# Changing a nanobody against a PRELI/MSF1 domain

The target was a PRELI/MSF1 domain-containing protein from Heteroderinae.

Target sequence: MRFQLPEHIFEYSLADVVSVFYNRYPNSFAKHNISEDVLWREVTDDRIVTKKLIVKKGSGFINKLPKWISGQTNIQFMPTLEESIFCRRTHKLVSYTRNIAGKHLVNMSERCTYRELPSAHTAVERQLEVVANCRFHSLVDKVLMLAFRKTMVNTVRGYNEKLVERFGPPLKTATDNRWKSSEQVRMEKNTA

Starting nanobody, numbered sequentially along the chain: QVQLVESGGGLVQPGGSLRLSCAASGSFFSLSVMGWYRQAPGKQRELVAHINSRGRTKYADSVKGRFTISRDNAKNTVYLQMNSLKPEDTAVYYCNEELGGDLRTGELSTSGITSWGQGTQVTVSS

Computed backbone of the complex, before any changes:
């Protein structure tokens, strides 16, 4: 089962968002993350391609399933594989994240696409795919979709925490005059 | 690949000034924290100053008020203006680019992307 999550808007430029992407942890909303390891990376003139292993403490989504579906588990760590591509030509960051553990129960993957918006904002589109491999797979798909609402809020909150740490709070309508003057000049040159 | 080329080093008398430049090519400069590090003979490499993509800066205590870091994103170039130079400022100065860098720690990220220049010698002596 595949569904599109609600789009989220960061009040930060794509440059800011991409710079945070490569160092998102630790943060207050991802305390169960215990390690983050770059398995492979390629940097070319156009692109940054990264494969990353993120290990979380606990059994993750398996805890959201009834024991008569999941059975007894002794999984103490939940590894996740993340592949990402930033391309300077398209001005997009795409990430693809999937579980490695518990695949006999369910295959879960998330695709995130970060794109530039006007006014130095960034949209992130998120698509979740859930494929249950157990009995009652339609019920399991629904249970897991409901369980991910909190995880998605926490992911955004953690990202915003890092953005505020590095760049300060988002600019609002009341900005300092020096900042406004520079942006106004750039906008006027582009429209002239 | 990312290449960082430092220039502007040299011999100067105490109290003098130098301006270091670092030109980046093949890099994601506009996304990165840019920095200057230095290493004196027999000592560990230390942070001098760094500057994030928005121009926020952090300095080592030993250079505050004397050194100024700046960047020109249109030219992919970072600068270090060094004033009131002292003999203890004598070192090889290295340009650093760190995608995913964070000014608050002053330490290099293990998950980010770090690149170094070959260094430029600064010598302060009479």
């Amino acid at each position: 089962m595949r569904f599109q999550l609600p789009e989220h808007i960061f009040e930060y430029s794509l440059a800011d968002v991409v710079s945070v992407f490569y160092n998102r942890y630790p943060n207050s909303f991802a305390k169960h993350n215990i390690s983050e390891d770059v398995l492979w990376r390629e940097v070319t003139d156009d692109r940054i391609v990264t494969k990353k292993l993120i290990v979380k403490k606990g059994s993750g989504f398996i805890n959201k399933l009834p024991k008569w579906i999941s059975g007894q588990t002794n999984i103490q760590f939940m590894p996740t594989l993340e592949e990402s591509i930033f391309c300077r030509r398209t001005h997009k960051l795409v990430s693809y994240t999937r579980n490695i553990a518990g695949k006999h129960l369910v295959n879960m993957s998330e695709r995130c696409t970060y794109r530039e918006l006007p006014s130095a904002h960034t949209a992130v589109e998120r698509q979740l795919e859930v494929v249950a491999n157990c009995r009652f797979h339609s019920l399991v798909d629904k249970v897991l979709m409901l369980a991910f609402r909190k995880t998605m809020v926490n992911t955004v909150r953690g990202y915003n925490e890092k953005l505020v740490e590095r760049f300060g709070p988002p600019l609002k309508t009341a900005t300092d005059n020096r900042w406004k003057s520079s942006e106004q000049v750039r906008m006027e040159k582009n429209t002239a | 690949q990312v290449q960082l080329v430092e220039s502007g080093g040299g011999l100067v008398q105490p109290g003098g000034s130098l301006r270091l430049s670092c030109a980046a090519s093949g890099s994601f400069f506009s996304l990165s924290v840019m920095g200057w590090y230095r290493q004196a003979p027999g000592k560990q490499r230390e942070l001098v100053a760094h500057i994030n993509s928005r121009g926020r800066t952090k300095y080592a205590d030993s250079v505050k008020g004397r050194f100024t870091i700046s960047r020109d994103n249109a030219k992919n170039t970072v600068y270090l203006q060094m004033n009131s130079l002292k003999p203890e400022d004598t070192a090889v100065y290295y340009c650093n680019e760190e995608l995913g860098g964070d000014l608050r720690t002053g330490e290099l990220s293990t998950s980010g992307i770090t690149s170094w220049g070959q260094g430029t010698q600064v010598t302060v002596s009479s």

All structures and binding outcomes here were computed predictions, not laboratory measurements.

## Design 1: Gly112→Tyr

Carrying Gly112→Tyr in CDR3, the binder was predicted to bind worse than the starting design, which remained the incumbent. The glycine backbone had hydrogen-bonded to target Arg41. Tyrosine instead packed against and hydrogen-bonded to target Asn23, which lost its bond to binder Ser109. The new contacts apparently did not repay those they displaced.

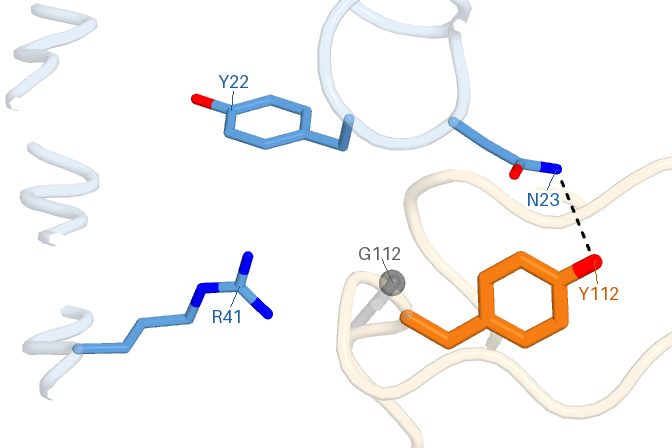
Gly112→Tyr with target Tyr22, Asn23 and Arg41, showing the old side chain in gray, the new in orange and target residues in blue. In every panel, a dashed line is a polar contact in that particular model; the text follows the consensus of the predictions, so the two can differ.

## Design 2: Ser109→Trp

The Ser109→Trp variant was predicted to show far weaker binding than the incumbent. This CDR3 serine had hydrogen-bonded to target Asn23. A bulky indole may have been a poor fit for that polar site, but the variant could not be placed reliably on the target, so its contacts were unknown.

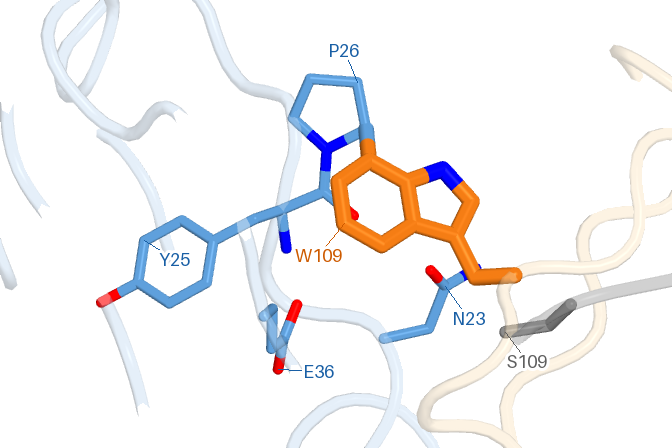
Ser109→Trp with target Asn23, Tyr25, Pro26 and Glu36.

## Design 3: Gly101→Arg

Given Gly101→Arg in CDR3, the variant was expected to fall far short of the incumbent in binding. Glycine had only grazed target Arg166. The arginine bonded to it through its backbone, while binder Ser109 lost its hydrogen bond to target Asn23. Bringing positive charges together, or losing glycine's flexibility, may have outweighed the added bond.

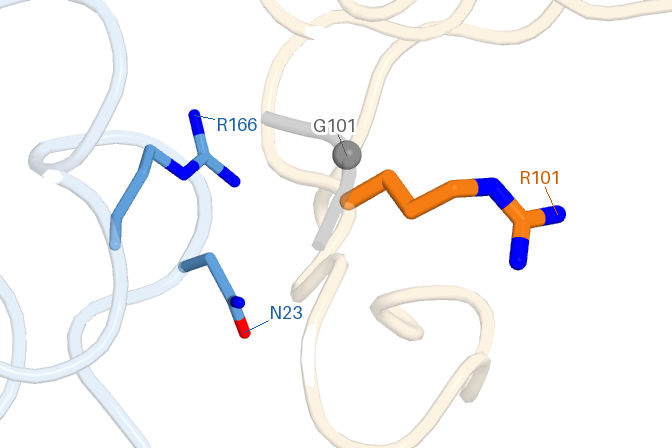
Gly101→Arg with target Asn23 and Arg166.

## Design 4: Gly101→Asp and Ser109→Arg

For predicted binding, pairing Gly101→Asp with Ser109→Arg was highly detrimental. In the incumbent, these positions lay beside target Arg166 and Asn23, respectively. Aspartate might seem a natural partner for the target's arginine, but no dependable bound arrangement emerged, and neither change could be blamed alone.

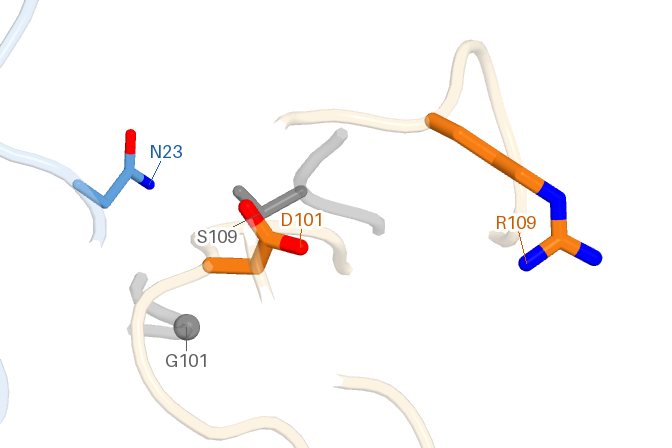
Gly101→Asp and Ser109→Arg laid onto the earlier design's pose, with target Asn23.

## Design 5: Leu31→Asn and Ser111→Tyr

With Leu31→Asn and Ser111→Tyr, the binder was modelled as binding far worse than the incumbent. Leu31 in CDR1 had rested against target Ala15 and Phe86. Ser111 in CDR3 had touched target Glu36 and hydrogen-bonded to target Arg41 and the Tyr22 backbone. The variant's placement was uncertain. Lost hydrophobic contact, crowding by tyrosine, or both could have been responsible.

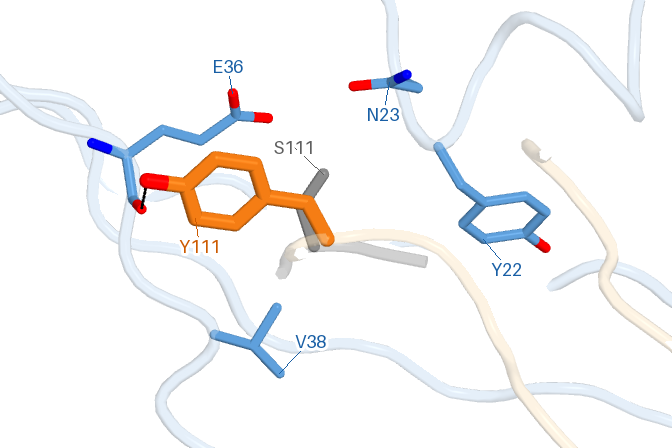
Ser111→Tyr with target Tyr22, Asn23, Glu36 and Val38.

## Design 6: Gly100→Gln

The Gly100→Gln variant was expected to show much weaker binding than the incumbent. The backbone of this CDR3 glycine had hydrogen-bonded to target Asn23. No trustworthy structure showed what glutamine did instead, although adding a side chain may have disturbed the loop's close approach to the target.

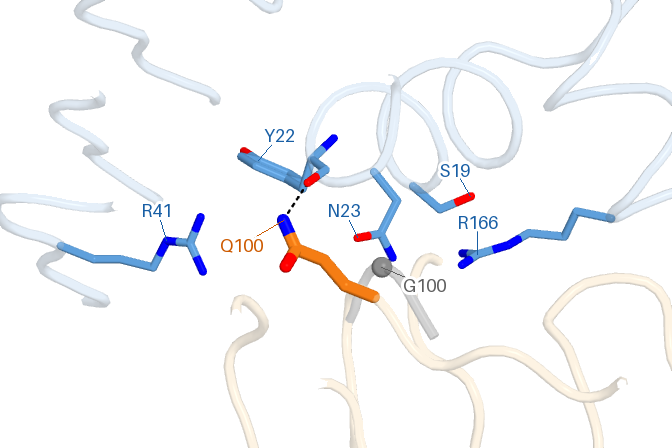
Gly100→Gln with target Ser19, Tyr22, Asn23, Arg41 and Arg166.

## Design 7: Phe28→Tyr

Given Phe28→Tyr in CDR1, the variant was expected to surpass the incumbent in binding, and it took its place. Phenylalanine had nestled among target Val43, Arg47, Ile48, Phe86 and Arg88. Tyrosine kept most of that packing and added hydrogen bonds to the backbone of target Thr44 and Arg47. Binder Ile113 also gained contact with target Tyr22. The hydroxyl probably helped by reaching polar backbone groups while the ring still covered the hydrophobic surface.

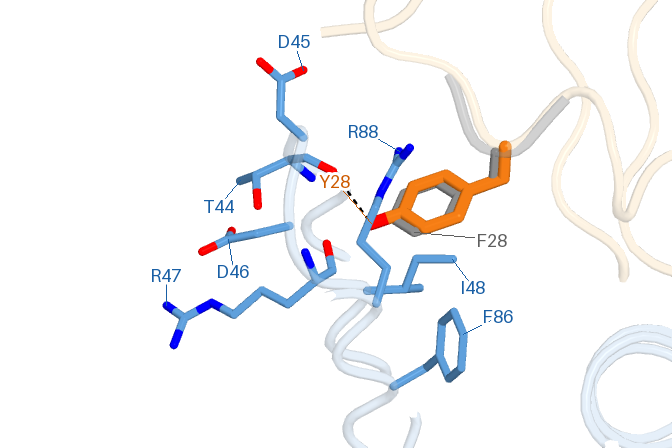
Phe28→Tyr with target Thr44, Arg47, Ile48, Phe86 and Arg88.

## Design 8: Ser53→Arg

As far as predicted binding went, Ser53→Arg in CDR2 was beneficial, and it joined Tyr28 in the incumbent. Serine had scarcely reached target Asp16 and Phe167. Arginine formed a salt bridge with Asp16 and lay against target Ala15 and Phe167, while binder Gly100 gained a backbone-to-backbone hydrogen bond with target Ser19. Arginine seemed to suit this mixed surface, offering a charged tip to the acid and a long stem to its nonpolar neighbors.

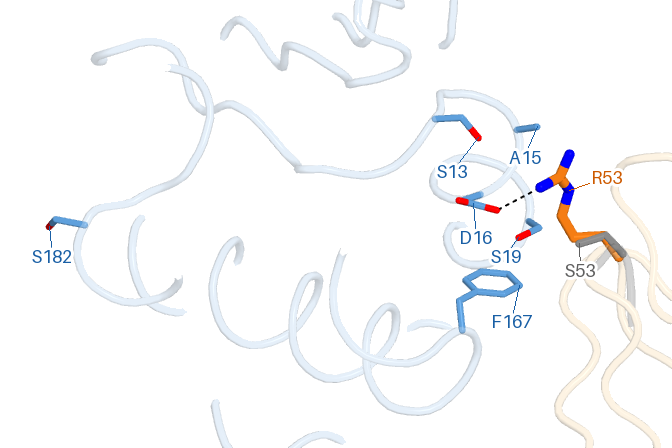
Ser53→Arg with target Ala15, Asp16, Ser19 and Phe167.

## Design 9: Gly100→His

Carrying Gly100→His, the binder was predicted to bind far worse than the incumbent. Glycine's backbone bonds to target Ser19 and Asn23 disappeared. Histidine packed against target Tyr22 and Arg41 and hydrogen-bonded to the latter, but binder Leu99 lost its hold on target Ser19 and Tyr22. The ring appeared to win its contacts at its neighbor's expense.

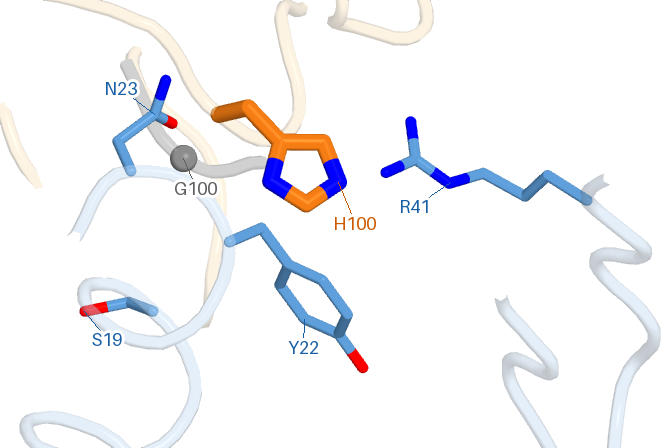
Gly100→His with target Ser19, Tyr22, Asn23 and Arg41.

## Design 10: Gly112→Asp

The Gly112→Asp variant showed weaker computed binding than the incumbent. Despite its negative charge, aspartate only brushed target Arg41 and Asn23, and glycine's backbone bond to Arg41 was lost. Binder Leu99 and Gly100 also lost contacts with target Ser19. Tyrosine had broken the same Arg41 bond, suggesting that it depended on a close fit or backbone shape best provided by glycine.

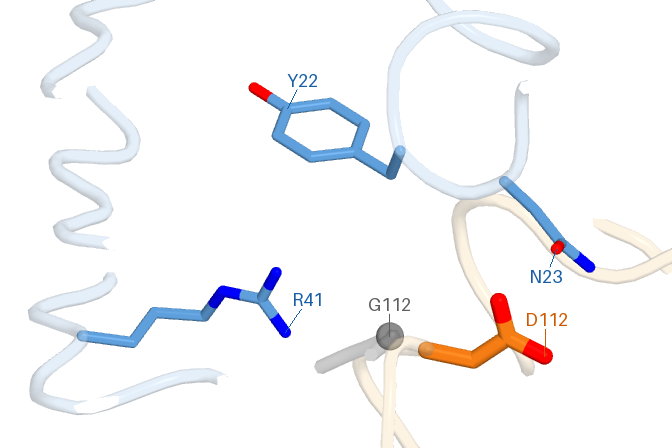
Gly112→Asp with target Tyr22, Asn23 and Arg41.

## Design 11: Asn52→Ala

With Asn52→Ala in CDR2, the variant was expected to fall short of the incumbent in binding. Asparagine had hydrogen-bonded to the backbone of target Arg166, whereas alanine made no lasting contact. Binder Asp102 also stopped packing against Arg166. A methyl group cannot replace an amide's hydrogen bond, which had plausibly helped secure this side of the interface.

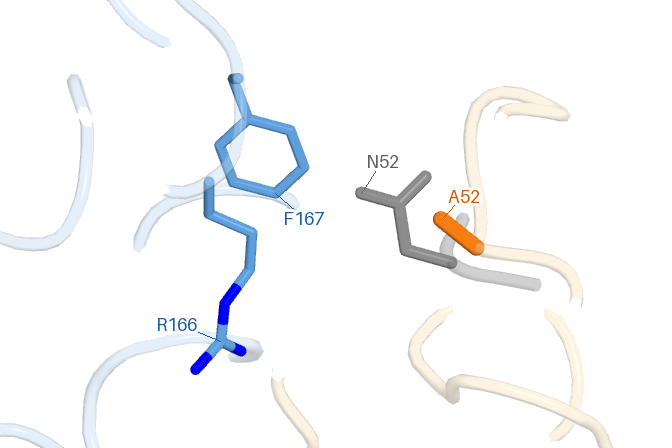
Asn52→Ala with target Arg166 and Phe167.

## Design 12: Tyr28→Lys

In terms of predicted binding, Tyr28→Lys was strongly detrimental relative to the incumbent. Lysine retained contact with target Val43 but gave up tyrosine's packing against Ile48, Phe86 and Arg88 and its bonds to the target backbone. Binder Ser27 switched from target Arg88 to Thr44. A flexible, positive chain was probably a poor substitute for a broad ring in a hydrophobic site bordered by arginines.

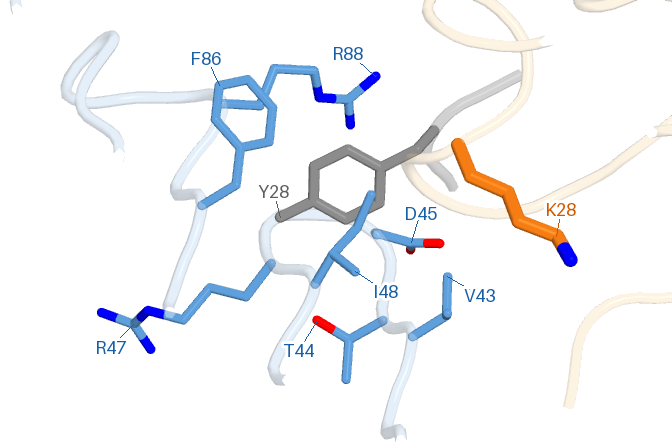
Tyr28→Lys with target Val43, Thr44, Arg47, Ile48, Phe86 and Arg88.

## Design 13: Tyr28→His and Gly100→His

Bearing Tyr28→His and Gly100→His, the binder was modelled as binding far worse than the incumbent. It shifted on the target. His28 kept contacts with target Thr44, Ile48 and Arg88 but lost Val43, Arg47 and Phe86. His100 lay against target Arg166, without glycine's bonds to Ser19 and Asn23. Because Gly100→His had already been very damaging alone, the cost of the smaller ring at position 28 remained unclear.

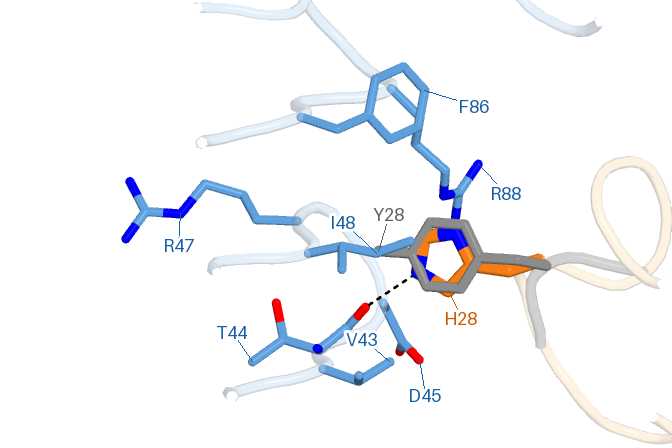
Tyr28→His with target Val43, Thr44, Arg47, Ile48, Phe86 and Arg88.

## Design 14: Gly100→Phe

The Gly100→Phe variant was predicted to show weaker binding than the incumbent. Phenylalanine spread over target Val18, Ser19, Tyr22, Arg41 and Ile48, keeping the backbone bond to Asn23 but not that to Ser19. Binder Leu99 again lost its packing against target Ser19 and Tyr22. The broad contact and surviving bond may explain why phenylalanine cost less than glutamine or histidine.

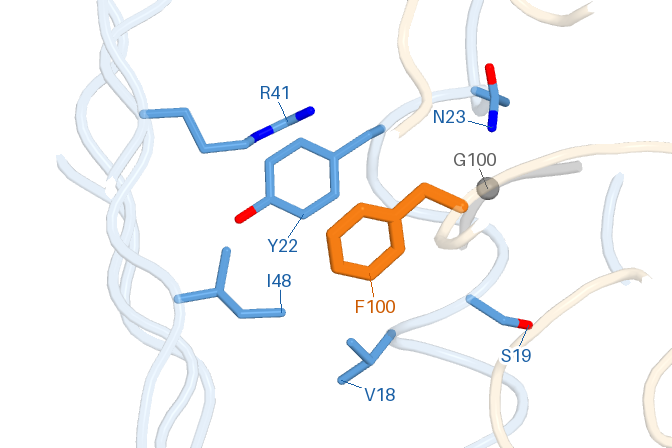
Gly100→Phe with target Val18, Ser19, Tyr22, Asn23, Arg41 and Ile48.

## Design 15: Leu99→Ala and Ser109→Asn

Given Leu99→Ala and Ser109→Asn in CDR3, the variant was expected to trail far behind the incumbent in binding. Leucine had covered target Ser19 and Tyr22, but alanine made no consistent contact. Asparagine merely skimmed target Asn23, to which serine had hydrogen-bonded. Binder Gly100 and Ser111 also lost their bonds to the backbone of target Ser19 and Tyr22, respectively. The pair seemed to loosen the loop, though their separate effects were unknown.

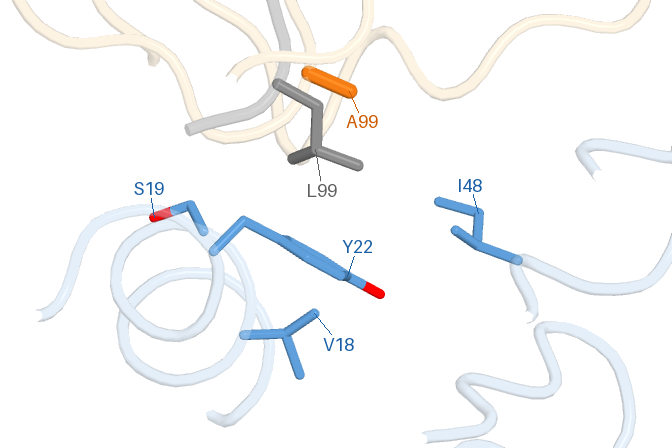
Leu99→Ala with target Val18, Ser19, Tyr22 and Ile48.

## Design 16: Ser111→Thr and Thr114→Gln

As far as predicted binding went, Ser111→Thr with Thr114→Gln in CDR3 was beneficial, and both entered the incumbent. Thr111 preserved serine's hydrogen bond to the target Tyr22 backbone, its packing against target Glu36 and its backbone bond to target Arg41. Position 114 had no stable target contact before or after, and binder Ser109 lost its hydrogen bond to target Asn23. These contacts did not explain the gain, and neither change could be credited alone.

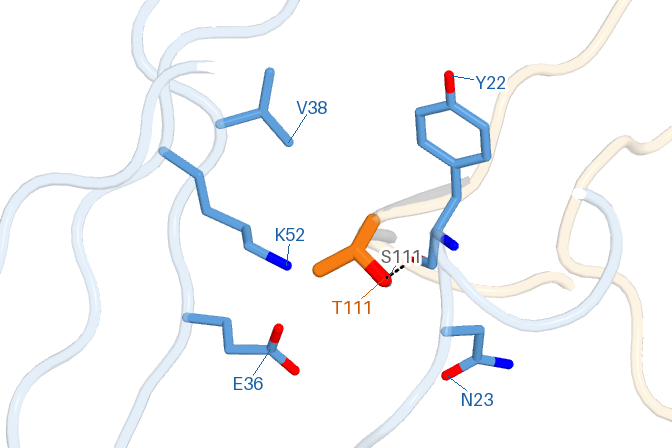
Ser111→Thr with target Tyr22, Asn23, Glu36, Val38 and Lys52.

## The final design

The best design carried Phe28→Tyr, Ser53→Arg, Ser111→Thr and Thr114→Gln. It was predicted to bind far better than the starting nanobody, and its interface was modelled with confidence.

Final sequence: QVQLVESGGGLVQPGGSLRLSCAASGSYFSLSVMGWYRQAPGKQRELVAHINRRGRTKYADSVKGRFTISRDNAKNTVYLQMNSLKPEDTAVYYCNEELGGDLRTGELSTTGIQSWGQGTQVTVSS

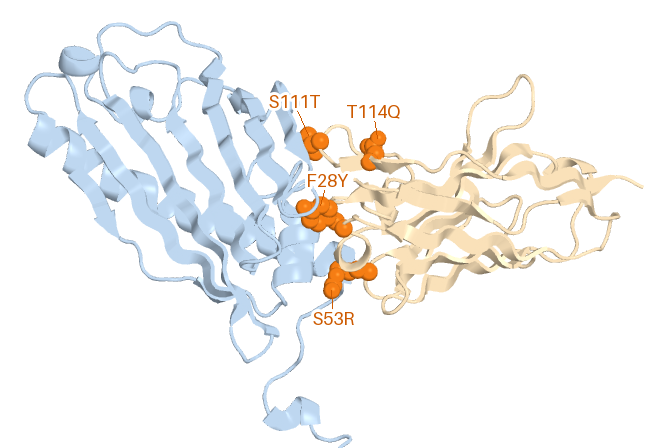
The final complex, with the target in pale blue, the binder in pale orange and side chains that differ from the start as orange spheres.

## What the target wanted from a binder

In CDR1, the predictions favored tyrosine at position 28, combining aromatic packing against target Val43, Ile48 and Phe86 with hydrogen bonds to the nearby backbone. Leu31 supplied further hydrophobic contact, although it was never changed alone. In CDR2, they favored asparagine at 52, bonding to the target Arg166 backbone, and arginine at 53, joining binder Arg54 against target Asp16 and Phe167.

In CDR3, the predictions favored glycine at 100, 101 and 112 over every replacement tried. The best design also had hydrophobic Leu99 and Ile113 against target Tyr22, and small hydroxyl-bearing residues at 109 and 111. The evidence at 99 and 111 came only from paired changes, and Ile113 was never varied.

The changes to avoid were lysine at 28, alanine at 52, tryptophan at 109 and side chains on those glycines, even when an opposite charge lay nearby. New contacts tended to improve predicted binding when the existing packing and backbone hydrogen bonds largely survived, and to worsen it when they were displaced.